Client: A tyrosine stands out on one of this target's helices, among glutamates and nonpolar side chains. The protein is an archaeal putative toxin-antitoxin system toxin component of the PIN family, and the binder is a nanobody.

The target sequence is: MDANTILSGLFFRGNERALLLRSLEGELALVFAEDVIEEVYTVLQDSFAEHPDLPTALRFLETIFEAGELVARREYRAEVEGWARRMRDHKDAPLAAASVVAEVDALVTGDKDLLVLKQIGTIPILRTKELLEHIDGRSKVP

The starting nanobody is: QVQLVESGGGLVQAGGSLRLSCAASGSIRRILSEGWYRQAPGKQRELVAAILLLGFLLYADSVKGRFTLSRDNAKNTVYLQMNSLKPEDTAVYYCNVFSSRDYWGQGTQVTVSS

Co-folded model of the target and the binder:
Amino acid sequence: MDANTILSGLFFRGNERALLLRSLEGELALVFAEDVIEEVYTVLQDSFAEHPDLPTALRFLETIFEAGELVARREYRAEVEGWARRMRDHKDAPLAAASVVAEVDALVTGDKDLLVLKQIGTIPILRTKELLEHIDGRSKVP
Amino acid sequence: QVQLVESGGGLVQAGGSLRLSCAASGSIRRILSEGWYRQAPGKQRELVAAILLLGFLLYADSVKGRFTLSRDNAKNTVYLQMNSLKPEDTAVYYCNVFSSRDYWGQGTQVTVSS
Repeated sequence: MDANTILSGLFFRGNERALLLRSLEGELALVFAEDVIEEVYTVLQDSFAEHPDLPTALRFLETIFEAGELVARREYRAEVEGWARRMRDHKDAPLAAASVVAEVDALVTGDKDLLVLKQIGTIPILRTKELLEHIDGRSKVP
Repeated sequence: QVQLVESGGGLVQAGGSLRLSCAASGSIRRILSEGWYRQAPGKQRELVAAILLLGFLLYADSVKGRFTLSRDNAKNTVYLQMNSLKPEDTAVYYCNVFSSRDYWGQGTQVTVSS
């Protein structure tokens, strides 16, 4: 899960928030790279420190992180340079490396540079809405 | 059963300093964040500073550069060093620990006179 998707779910109603809530209900397991967690916190400090909803959003965020799985930078750091060389936007390399090392089922993002790749190794890259539709379709499949 | 006990509040002149302490009387498992909130009369409680997951420090913009949050793990105590105090910092300051629920101290009054 990338940082912008997390931040959107914290502060706005929509598909991103719905996805975060589904993880709390146990419908999916979210995985968070350490670099993504640090990016979210940096944005909260730099852009949202005075936001009236920050205390509530912070409680939601910390609950989401507790319910999910953290992938420590040490676990994927060795793979980051290799992914940076393959990617147009080198700053996405930690997220790609972490996704492969953690063996995630999908990478969820709104980032066009990631979405154009279609997949990272065998891991599909999905928009939030596409993942929600997949979860709902799986529930309806006979 | 856990209690959070604040200390170090009081009356101080503008430009002065105070150090608030928060000691836990028991253990809290899987702490997600800990820090300080404040509430001035007629206002809502607001975040002042917190230690987040991975040890990340978050400060309200109004206190950045003036307040410093730290922890002494051996004493199970969180400190808020408050420097360059302003009358606008006058409030009741509450210690908070978040785990699966919120734990709150009883509050300590900080009053900054002009």

Consultant: That tyrosine is target Y41, and the nanobody's CDR2 lies against it. Numbering runs sequentially along each chain, with no antibody scheme. All the structures and outcomes here are computed, and none is measured. Each mutant is compared with the parent sequence, meaning the best design up to that point.

Client: What does L32I do, in the nanobody's CDR1?

Consultant: It is predicted to be harmful, so the parent sequence stays. L32 rests against target E62 and E66, whereas the mutant has no reliable pose. Isoleucine branches closer to the backbone and may fit poorly, but that is a guess.

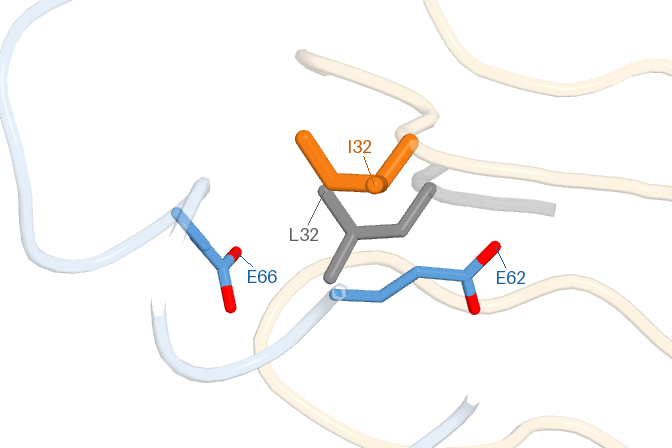
L32I is shown near target E62 and E66, with the old side chain gray, the new one orange and target residues blue. Here and below, any dashes link polar atoms that lie close in one sampled model; the description keeps to bonds found in a majority of the models.

Client: And L52V with L53F, in CDR2?

Consultant: Computed binding goes down, and neither is kept. In the parent sequence both leucines touch target Y41, while L52 also meets target L58 and L53 meets target F65. The mutant cannot be placed with confidence, and either substitution could be responsible.

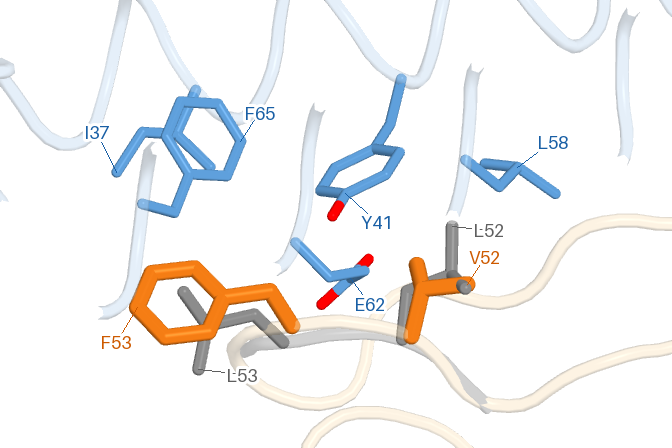
L52V and L53F are shown with target Y41, L58 and F65.

Client: What about S100N, in CDR3?

Consultant: Predicted affinity is higher, and this becomes the parent sequence. The serine only grazes target E66, and the asparagine has no lasting contact. The backbone of binder L53 gains a hydrogen bond to target E62, so the benefit may be indirect.

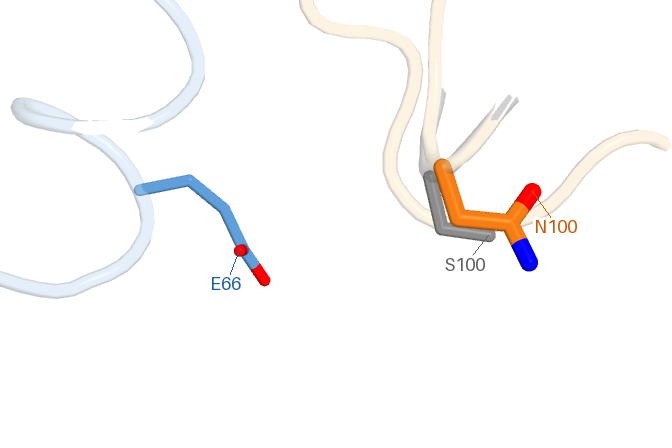
S100N is shown with target E66.

Client: How does L54R fare, in CDR2?

Consultant: It is predicted to be harmless, but brings no gain and is not adopted. Arginine keeps the leucine's contact with target I37 and adds a salt bridge to target E34. Meanwhile binder L58 loses touch with target L58, which may offset the new charge pair.

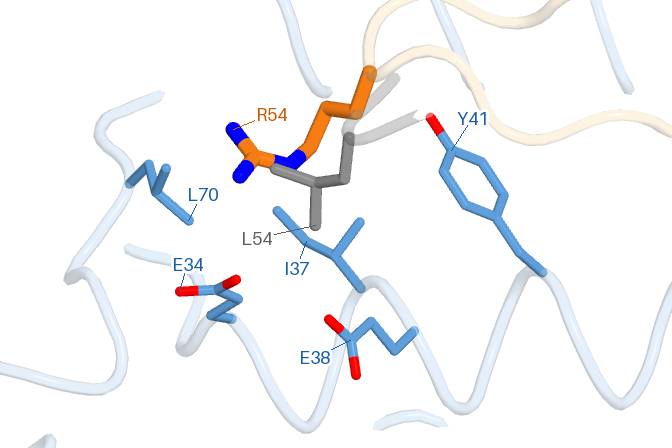
L54R is shown with target E34 and I37.

Client: Suppose the nanobody takes L54F and L58F together.

Consultant: The modelled interaction gets stronger, and both join the parent sequence. Binder F54 reaches beyond target I37 to E34 and A72. Binder F58 keeps target Q45 and trades target L58 for L44, A49 and L54. Binder S33 gains a hydrogen bond to target E62, though binder R30 loses its salt bridge to target E66. The broad rings plausibly cover more nonpolar surface, but neither can be credited alone.

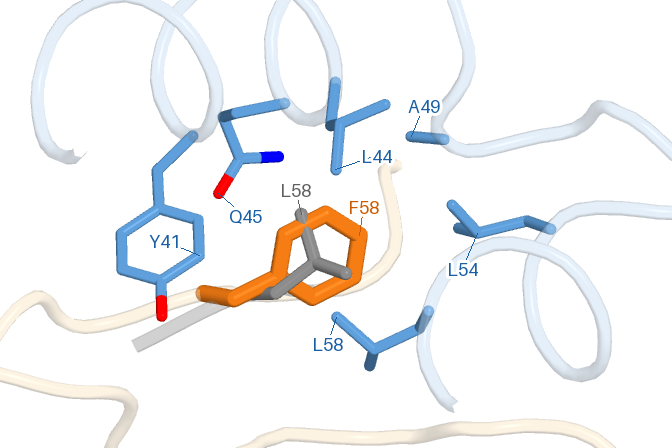
The binder's L58F is shown with target L44, Q45, A49 and L54.

Client: What happens with L53K, also in CDR2?

Consultant: Computed binding is about level, so leucine stays. Lysine keeps the backbone hydrogen bond to target Y41 and the contact with F65, and forms a salt bridge to target E66. Its side chain no longer lies against target Y41 or L70, so the charge pair seems merely to replace lost packing.

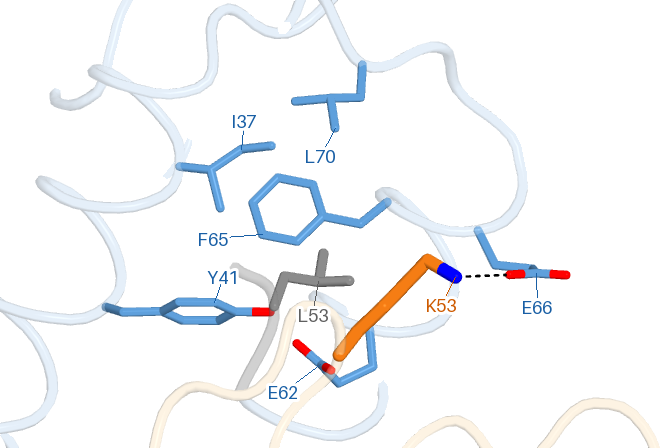
L53K is shown with target Y41, F65, E66 and L70.

Client: And F98Q, in CDR3?

Consultant: Predicted affinity is lower, and phenylalanine is retained. Its ring lies against target R59 and E62. Glutamine still touches E62, but meets R59 through a hydrogen bond instead. A flat aromatic face probably suits that arginine better than a flexible amide does.

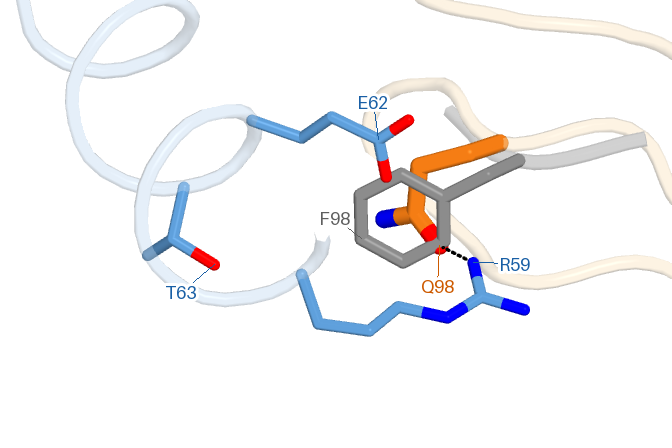
F98Q is shown with target R59 and E62.

Client: How about L52V combined with F98K?

Consultant: The pair is predicted to be harmful and is dropped. Valine keeps target Y41 but falls short of target L58. Lysine keeps target E62 but leaves R59, whose charge may repel it. Hydrogen bonds from binder Y37 to target R59 and from the L53 backbone to target Y41 also disappear. The blame cannot be divided between the substitutions.

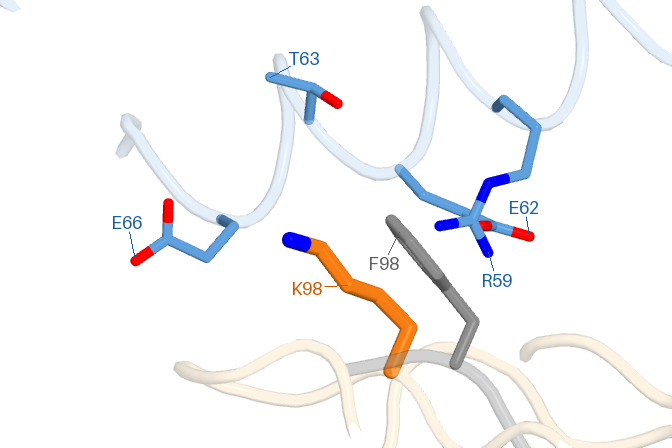
F98K is shown with target R59 and E62.

Client: What if F98K is paired with F54H?

Consultant: Computed binding goes down sharply, leaving the parent sequence in place. One ring had covered target E34, I37 and A72, and the other target R59 and E62. With both replaced, no trustworthy pose emerges, so there are no new contacts to interpret.

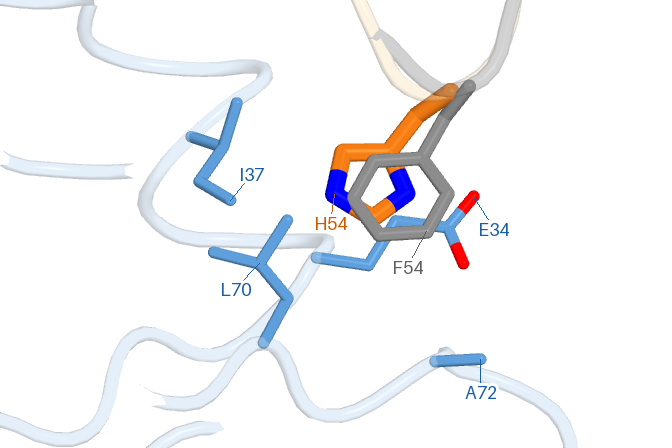
F54H is shown with target E34, I37 and A72, with the mutant laid onto the parent sequence's pose.

Client: And F54H with F98N?

Consultant: Predicted affinity is much lower, and this pair is also set aside. Histidine holds only target I37, and asparagine only target R59. Binder S33 and Y37 lose their hydrogen bonds to target E62 and R59. Smaller, more polar side chains apparently cover too little surface, though their separate effects are unknown.

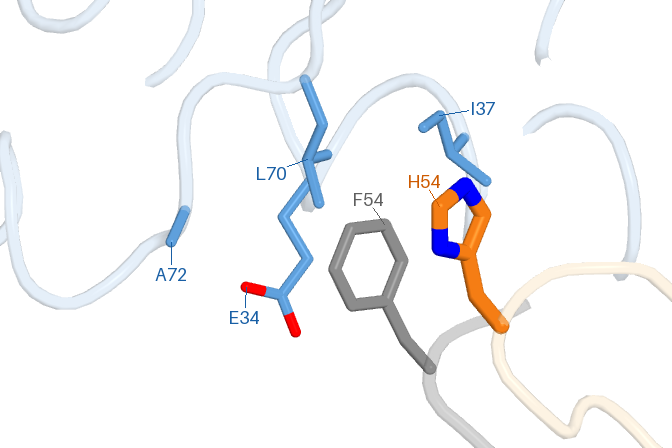
F54H is shown with target E34, I37 and A72.

Client: What comes of L32R in CDR1 with Y59T in CDR2?

Consultant: The modelled interaction gets far weaker, so neither carries forward. Arginine touches target E66 but gives up the leucine's contact with E62, and forms no salt bridge with either. Threonine preserves the backbone hydrogen bond to target Q45. Binder E46 also comes near target E50, a like charge. These shifts do not clearly account for so large a drop.

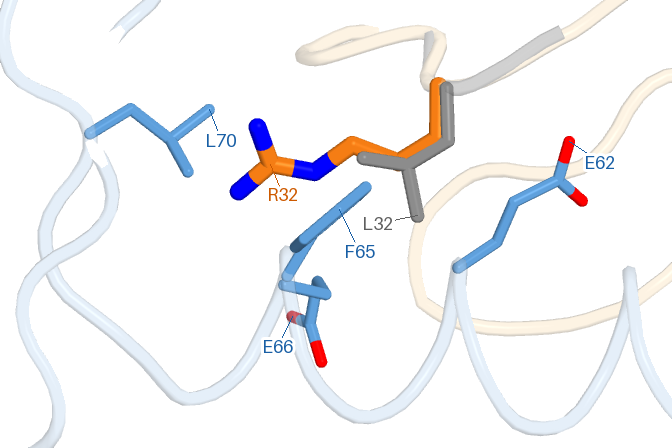
L32R is shown with target E62 and E66.

Client: What does D102I do, in CDR3?

Consultant: It is predicted to be very harmful, and aspartate stays. Isoleucine can lean on target R59 but cannot replace the salt bridge. Binder Y37 and N96 lose their hydrogen bonds to R59 too, which suggests that the aspartate holds the arginine in place for its other partners.

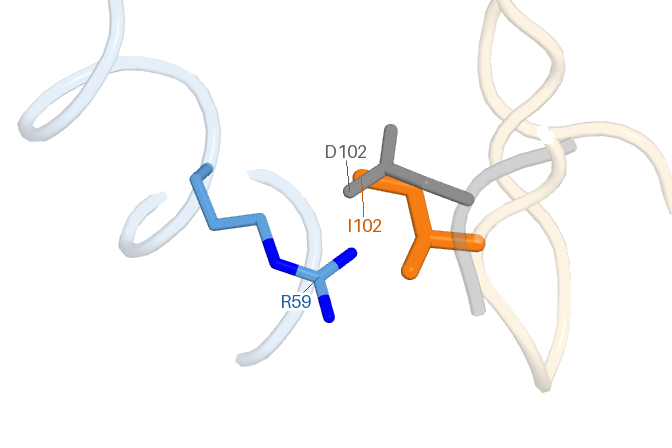
D102I is shown with target R59.

Client: And L57F, in CDR2?

Consultant: Predicted affinity is essentially unchanged, as is the parent sequence. Either side chain only brushes target Q45, so the larger ring probably has little to cover. A new backbone hydrogen bond between binder S62 and target E50 brings no evident benefit.

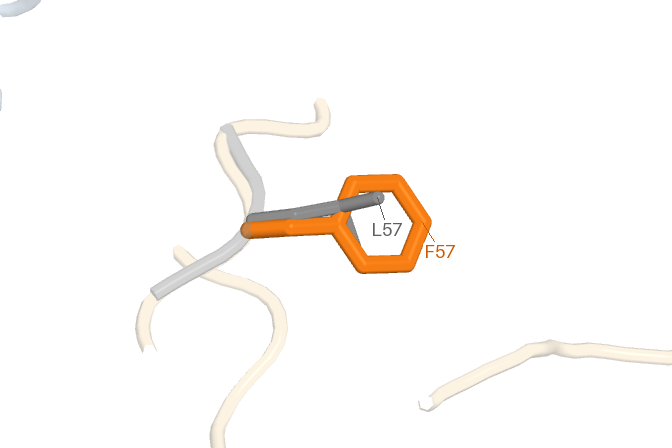
L57F is shown with no target residue near enough to draw.

Client: How do R30N in CDR1 and F56L in CDR2 fare together?

Consultant: Computed binding goes down steeply, and both are discarded. Asparagine loses the arginine's marginal contact with target E66. Leucine keeps target E38 and Y41 but misses T42, and binder L53 loses its backbone hydrogen bond to target Y41. The ring may help seat CDR2, although R30N could contribute to the loss.

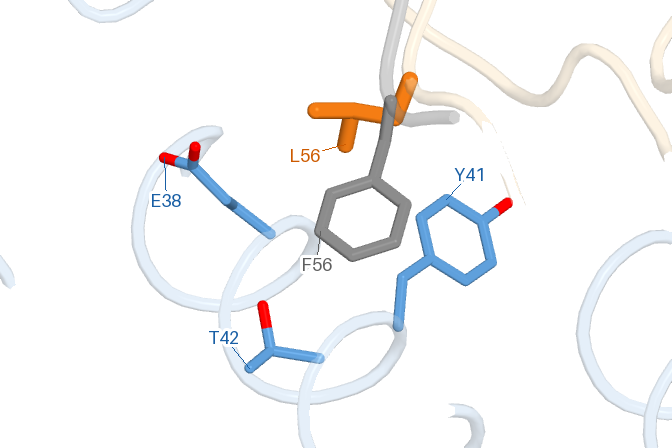
F56L is shown with target E38, Y41 and T42.

Client: What about D102R?

Consultant: Predicted affinity is far lower, so it is not kept. The salt bridge to target R59 gives way to one with target E62, plus a backbone hydrogen bond to E66, in a different pose. As with isoleucine, R59 loses its acidic partner, and here repulsion may also displace the nanobody.

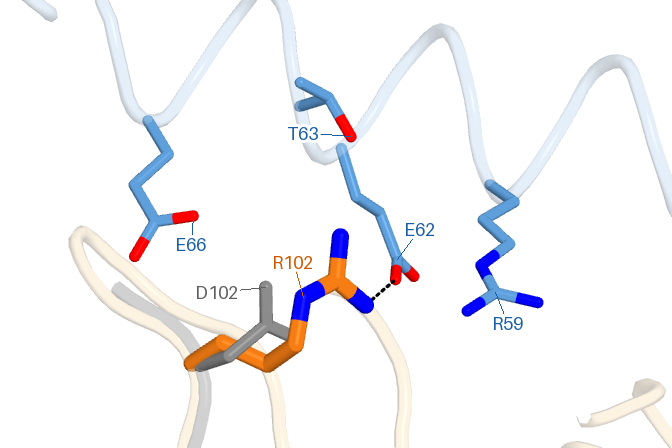
D102R is shown with target R59, E62 and E66, with the old binder laid onto the new pose.

Client: And L53M?

Consultant: The modelled interaction gets weaker, and leucine remains. Methionine touches the same target residues, Y41, F65 and L70, and keeps the backbone hydrogen bond. Neighbouring binder F54 slips off target A72, but otherwise the contacts do little to explain the decline.

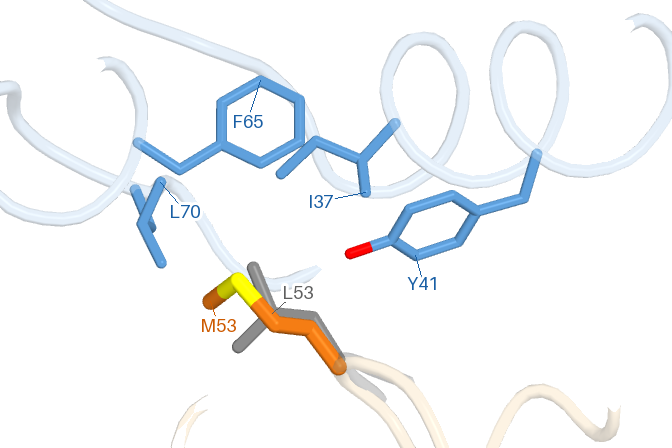
L53M is shown with target Y41, F65 and L70.

Client: What happens with L32Y?

Consultant: It is predicted to be helpful and enters the parent sequence. Tyrosine keeps the leucine's contacts with target E62 and E66 and extends to F65, while binder D102 now also rests against target R59. The ring's reach toward another aromatic likely helps, offering something that neither isoleucine nor arginine shows here.

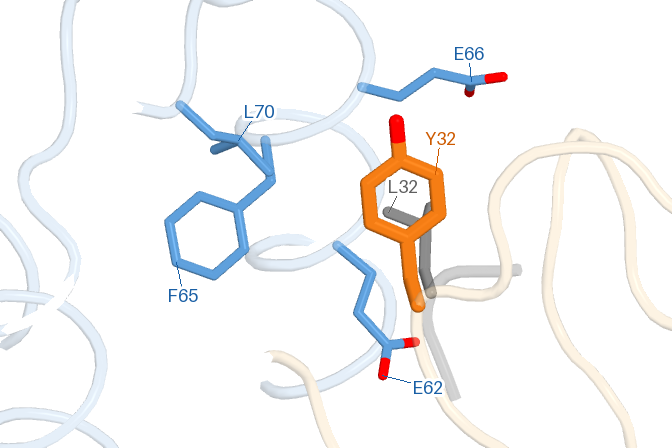
L32Y is shown with target E62, F65 and E66.

Client: Which design is best overall?

Consultant: The one carrying L32Y, L54F, L58F and S100N. Its predicted affinity is far higher than that of the starting nanobody, though the modelled interface is only moderately confident.

Its sequence is: QVQLVESGGGLVQAGGSLRLSCAASGSIRRIYSEGWYRQAPGKQRELVAAILLFGFLFYADSVKGRFTLSRDNAKNTVYLQMNSLKPEDTAVYYCNVFSNRDYWGQGTQVTVSS

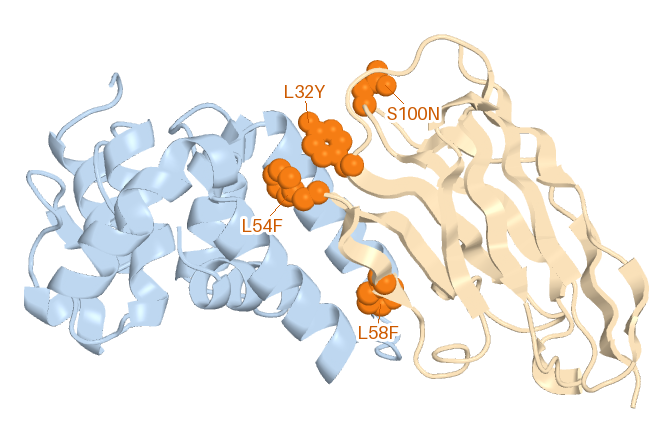
The final complex is shown with the target pale blue, the binder pale orange and side chains that differ from the start as orange spheres.

Client: So what does this target want from a binder?

Consultant: The predictions favor broad nonpolar coverage of its helices. Around target Y41, that means binder L52, L53 and F56, with the L53 backbone hydrogen bonded to the tyrosine. On either side, binder F54 covers target I37 and A72, and binder F58 covers target Q45, A49 and L54, although those rings are supported only as a pair. Binder Y32 adds an aromatic beside target F65.

At target R59, the predictions favor an acid at binder position 102, hydrogen bonds from binder Y37 and N96, and an aromatic face at position 98. Asparagine is favored at position 100 for unclear reasons.

They disfavor removing that acid, replacing the interface rings with smaller or more polar side chains, and assuming that similar residues are interchangeable, as L32I and L53M illustrate. Positive charges facing the target's glutamates at best break even in these mutants, so the computed preference is for close packing around Y41 and a well-held R59.